The target is an NADPH-dependent FMN reductase-like domain-containing protein from Actinomycetota.

Target sequence: MLALYASPRKKGNTAILLDELVAGAGEAGLEATVFHVASMDIRPCRECNACYEDGKCVQNDDMQQIYPHLAAARVVAMAAPVFSMNICAQAKALIDRCQCLWSARYVLKQTPVDPAFEAVRGGFFISCCGRDAPETFDCTRPTMAYFFYIIQVGGWESLTFAAVDEAGAIRRVPGALESAHDSGRSIES

Starting nanobody, numbered sequentially along the chain: EVQLVESGGGLVQPGRSLTLSCAASGFTVSKSLSGWYRQAPGKQRELVAAIFRRKIGYIDSVRGRFTISRDNAKNSIYLQMNSLRPEDTALYYCARYKDEGNLSISDAYWGQGTQVTVSS

Predicted complex (target, then binder):
Amino acid sequence: MLALYASPRKKGNTAILLDELVAGAGEAGLEATVFHVASMDIRPCRECNACYEDGKCVQNDDMQQIYPHLAAARVVAMAAPVFSMNICAQAKALIDRCQCLWSARYVLKQTPVDPAFEAVRGGFFISCCGRDAPETFDCTRPTMAYFFYIIQVGGWESLTFAAVDEAGAIRRVPGALESAHDSGRSIES
Amino acid sequence: EVQLVESGGGLVQPGRSLTLSCAASGFTVSKSLSGWYRQAPGKQRELVAAIFRRKIGYIDSVRGRFTISRDNAKNSIYLQMNSLRPEDTALYYCARYKDEGNLSISDAYWGQGTQVTVSS
């Protein structure tokens, strides 16, 4: 499993939930490769289109460590809080840097992942927002759908909790940590 | 020791059917990520069908014509190939992934392959 922690708060609510998902997946025999995205040097896409040549981004930063795992992992999980009605900037910068995968598929007619594996790959989106308004997650849905689509993940699930703001508050939400852990344990189902 | 033995290849006319079999030993197919690959002359090996538990995937050129399945009692994986075309001519391999979390082709066990030839 590739586990992407995009929250700028290392002990934030989305990180706590992804820790539980990872623990549950480990019980099912699926080990995780972990990246703390907010502590990595991942610059935004510059729209230079250099990736049209070979399907690779020319920016030599920490995103280069993630690209191999986006293709190799059978399960990809992203934990990102809602900031300003969508996923946090750290997660969005990562997603925008996947433009080279679009170039590989549609300009170069190459697929980093064999197409027959798309249906056996899975994805998870974990998020929290501070408002007691579940519609706050509405803009995250098309953003995450595009992310999983461009990395060739055929199906994905979300685990979202509204009215969770203070770091650690998710621990007091009844059943939340259990739900994340159970989702990890049932990944192979 | 992990072993995969393919059978069921042959020479057939276009529009006919074949069933490929892959007898597995040294692992349990019901708990494994497995697939059928093919390699045409001068081309790269391509994954045509994959199976993991209840999930099944195909490439577009075989979808609706090929069916991957497994028989847990026989510890075997099958590829039913219907409406065969000349472009399906290839050496067909059964594969089992060493790590179900890693889809790299280098992390798989391979069979010896079985030849499928579709010509009039």

Every structure and binding outcome described here is a computed prediction, not a measurement.

The first variant makes A50S and F52Q in CDR2 of the starting template and is predicted to be severely damaging. Binder A50 rests against target F117, and binder F52 against target R74 and E188. The variant has no reliable pose. Polar replacements plausibly suit this packing poorly, though either mutation could be responsible.

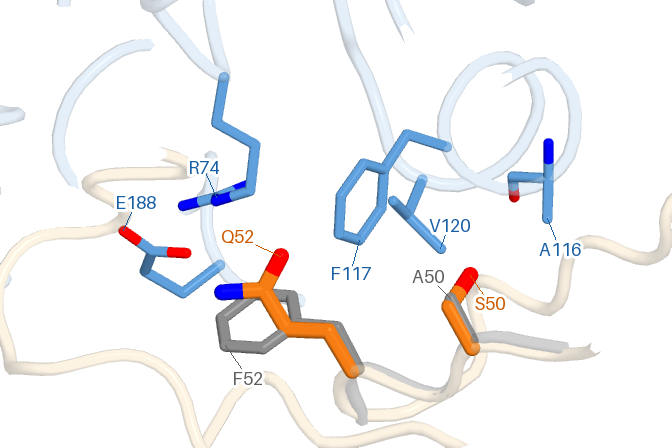
F52Q and A50S are laid onto the template's pose, with old side chains gray, new ones orange, and target R74, F117 and E188 among the residues in blue. Throughout, dashed lines are the polar contacts of just the one model drawn; the text counts only contacts that most of the models share.

K55R in CDR2 with G101Y in CDR3 is expected to hurt greatly. In the template, K55 lies against target V120, and G101 makes a backbone-to-backbone hydrogen bond with target R74. Tyrosine may lack the room or flexibility for that approach, but the variant's placement is too uncertain to tell.

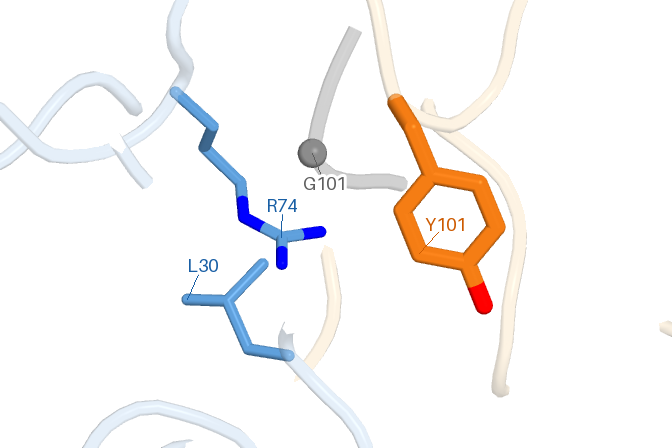
G101Y is shown with target L30 and R74.

With I56L and I59Y in CDR2, the modelled interaction gets much weaker. Binder I56 only grazes target A119 and V120, as binder I59 does target P115 and A116. No dependable pose emerges, and such light contacts do not explain so large a loss.

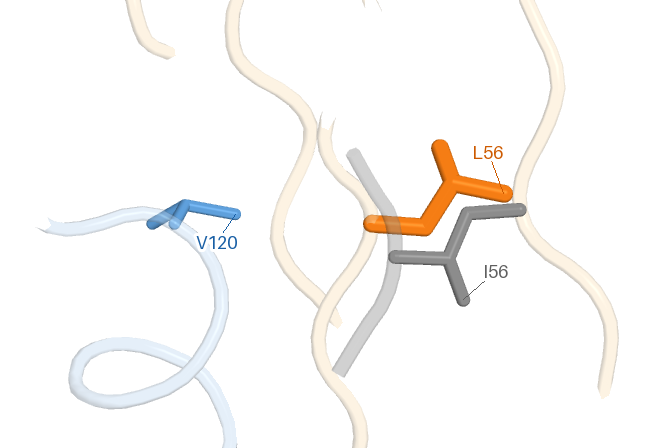
I56L is shown with target V120.

S34M in CDR1 with E100S in CDR3 is predicted to be highly advantageous, and this variant becomes the template. Neither residue at binder position 34 touches the target consistently, while position 100 keeps its backbone hydrogen bond to target R74. The contacts therefore leave the gain unexplained. Removing a negative charge near target E188 may ease repulsion, or methionine may improve the nanobody's internal packing.

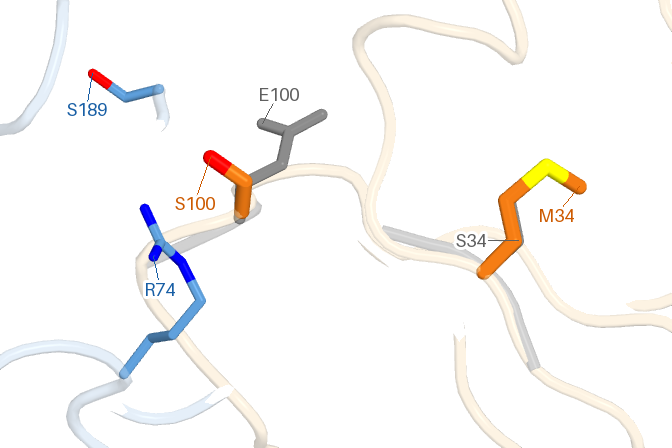
E100S and S34M are shown with target R74 and S189.

A50M and I59S in CDR2 are expected to hurt, so the template stays. Methionine reaches target A116 and V120 as well as F117, but binder L33 in CDR1 loses its contact with F117. Binder S59 remains peripheral, brushing target D114 and A116. The longer side chain at position 50 may disturb the fit around F117 despite touching more of the target.

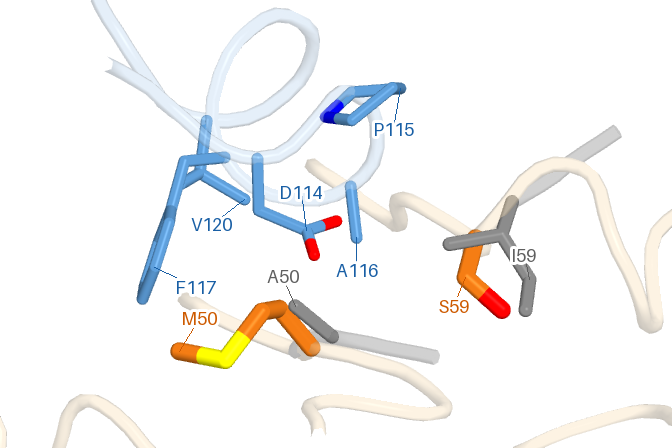
A50M and I59S are shown with target D114, A116, F117 and V120.

Pairing K55R with N102Y in CDR3 makes the modelled interaction far weaker. The template's K55 meets target V120, while its N102 only skims target A72. The variant cannot be placed reliably. K55R has now appeared in two large losses, which casts suspicion on it without separating it from its partners.

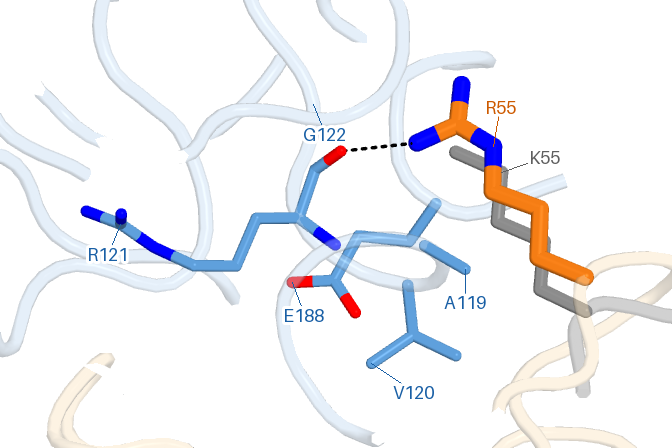
K55R is shown with target A119, V120, R121 and E188.

F52H in CDR2 with I105P in CDR3 is expected to help, and both mutations enter the template. Histidine preserves the packing against target R74 and replaces phenylalanine's packing against target E188 with a hydrogen bond, as a polar ring can. Binder position 105 has no consistent target contact before or after, although proline might stiffen the loop usefully. Either change could account for the gain.

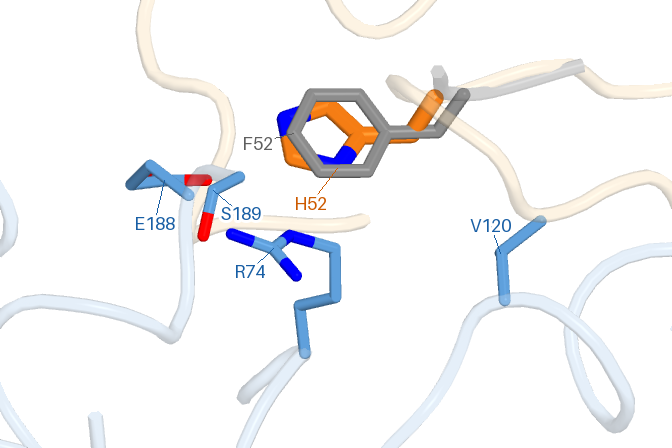
F52H is shown with target R74, V120, E188 and S189.

H52S in CDR2 with Y97T in CDR3 is predicted to be very damaging. Two rings leave the binder: H52, which engages target R74 and E188, and Y97, which leans on target F117. No trustworthy pose remains, plausibly because serine and threonine are too short to replace them.

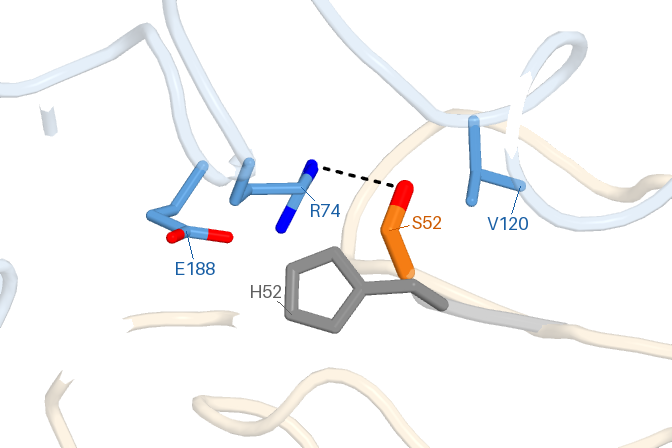
H52S is shown with target R74, V120 and E188.

When CDR3 takes S100V and G101D, the modelled interaction gets much weaker. In the current template, S100 hydrogen-bonds to target E188 as well as bonding through its backbone to target R74. Valine keeps the backbone bond and touches target R74 and S189, but has no hydroxyl for E188. Binder D101 trades glycine's backbone bond with R74 for a salt bridge to it and contact with target L30.

Binder H52 and R53 also lose their hydrogen bonds to E188, and binder L103 leaves target A73. New links from binder R53 to the S189 backbone and from binder R54 to the E188 charge apparently do not compensate, suggesting that the original hydrogen bonds matter more than added salt bridges.

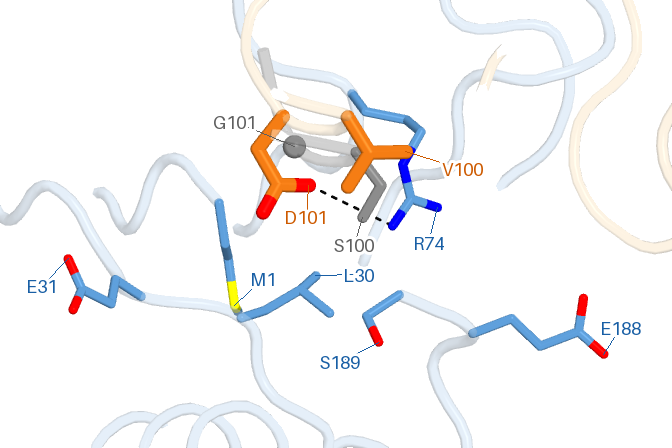
G101D and S100V are shown with target L30, R74, E188 and S189.

K55R combined with S100P is expected to hurt badly. Arginine touches target A119 in addition to V120. Proline retains the backbone bond to target R74 and meets target S189, but gives up the hydrogen bond to target E188. Binder H52 shifts from R74 toward S189, now merely packing against E188, and binder R53 loses its bond to the E188 backbone. This rearrangement may be the cost, though K55R is again a suspect.

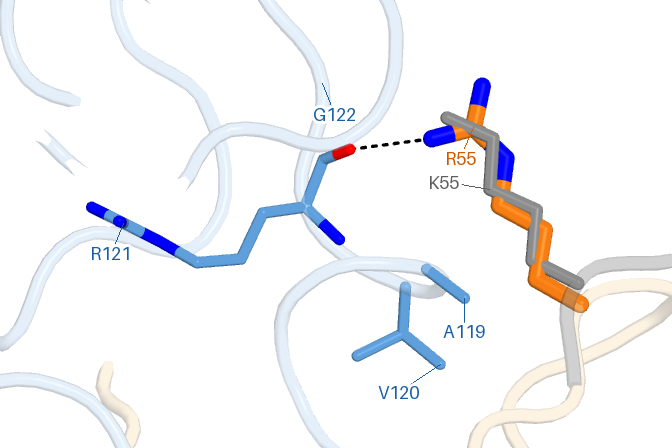
K55R is shown with target A119, V120, R121 and G122.

Y58H and I59V in CDR2 are predicted to be strongly damaging. Both original residues make only glancing contact with target P115 and A116, and the variant has no convincing pose. The contacts offer no explanation, although these side chains may support the binder's own structure.

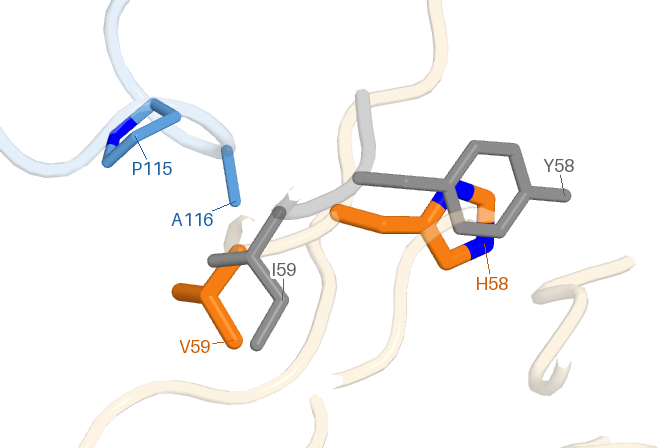
Y58H and I59V are shown with target P115 and A116.

With H52F in CDR2 and D107N in CDR3, the modelled interaction gets stronger, and both are carried forward. The restored phenylalanine lies against target R74 and E188 without histidine's hydrogen bond, so that bond appears dispensable. Binder position 107 makes no lasting target contact in either form, and any benefit from removing its charge is presumably indirect.

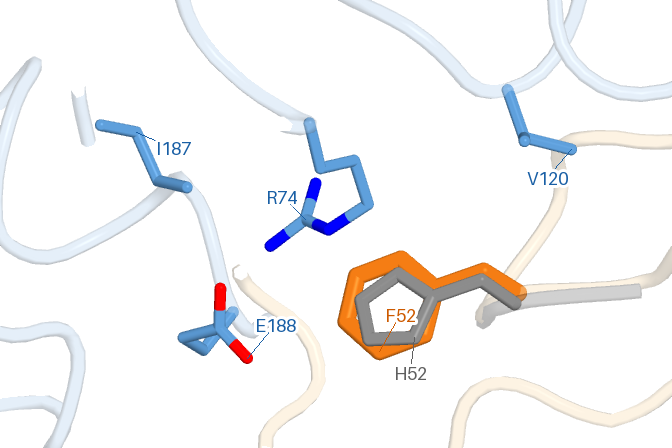
H52F is shown with target R74, V120, I187 and E188.

A50V and Y58V in CDR2 are expected to hurt considerably. Like methionine, valine at position 50 adds contacts with target A116 and V120 while binder L33 loses target F117. Binder V58 grazes A116 but no longer target P115. Even a modest enlargement at position 50 may crowd the site, although the lost tyrosine could contribute.

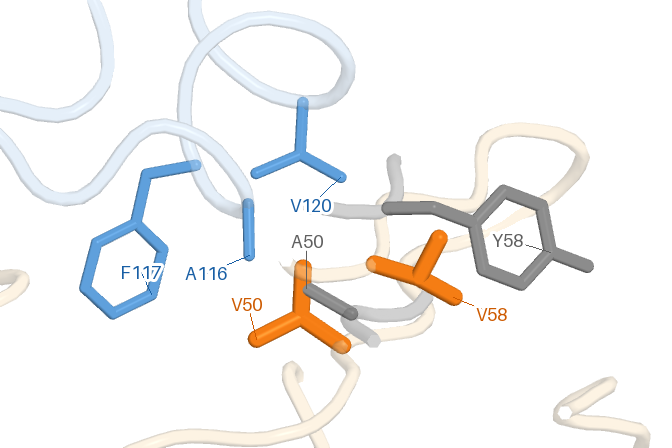
A50V and Y58V are shown with target A116, F117 and V120.

A50F with Y58F leaves the modelled interaction far weaker. Binder F50 contacts target A116, F117 and V120, while binder F58 only brushes A116. Elsewhere, the binder's framework residue L47 loses A116, and its L103 loses packing against target A72 and A73. Bulk at position 50 again seems to displace other contacts, though the effect of Y58F cannot be separated.

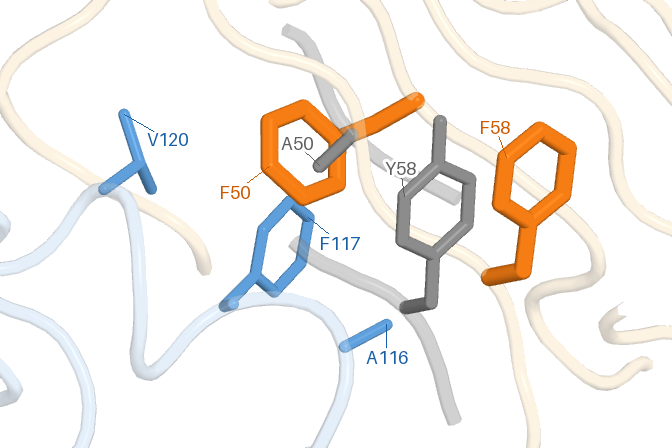
A50F and Y58F are shown with target A116, F117 and V120.

S100N and A108H in CDR3 are predicted to be highly damaging. Asparagine keeps the backbone hydrogen bond to target R74 but loses serine's bond to target E188, so polarity alone does not seem sufficient. Binder position 108 has no stable target contact with either side chain, although an indirect effect remains possible. The template is unchanged.

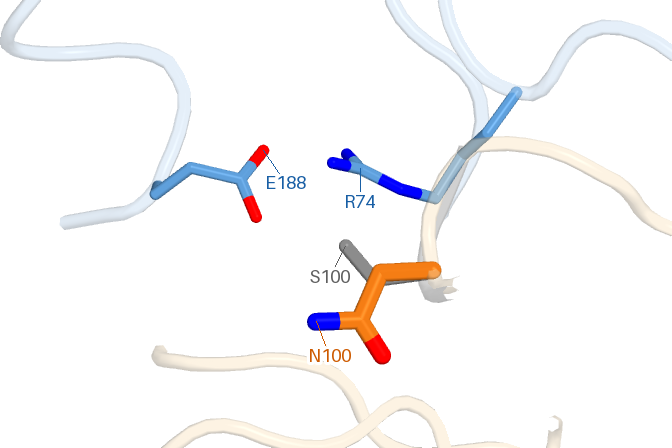
S100N is shown with target R74 and E188.

The best design overall comes from the H52F and D107N variant and is predicted to bind far better than the start. Its net mutations are S34M, E100S, I105P and D107N. Because position 52 returns to phenylalanine, the advance over the S34M and E100S template belongs jointly to I105P and D107N.

Final sequence: EVQLVESGGGLVQPGRSLTLSCAASGFTVSKSLMGWYRQAPGKQRELVAAIFRRKIGYIDSVRGRFTISRDNAKNSIYLQMNSLRPEDTALYYCARYKDSGNLSPSNAYWGQGTQVTVSS

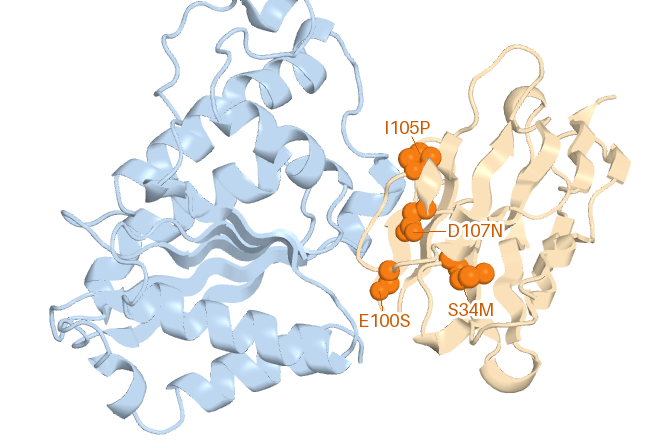
The whole final complex is shown with the target pale blue, the binder pale orange, and the side chains that differ from the start as orange spheres.

The predictions favor a binder that surrounds the target's helical F117 with hydrophobic side chains, here L33, L47, A50, Y97 and L103, with L47 also covering target D114 and A116. Alanine is preferred at binder position 50: variants carrying serine, valine, methionine or phenylalanine all fare worse, though each has a second mutation.

Along the target's loops, the models favor backbone pairing of binder G101 with target R74 and of binder L103 with target A72. They also favor a ring at binder position 52, phenylalanine or histidine, against target R74 and E188, together with binder R53 bonded to the E188 backbone. At binder position 100, serine's small hydroxyl appears to suit E188 best, while lysine is the safer choice at position 55 beside target V120.

The predictions argue against adding bulk at binder position 50, replacing G101, removing the rings at 52 and 97 together, or assuming that the lightly contacting I56, Y58 and I59 are free to vary. They favor keeping M34, P105 and N107, although none steadily touches the target, and preserving the fit around target F117, R74 and E188 over adding contacts at its expense.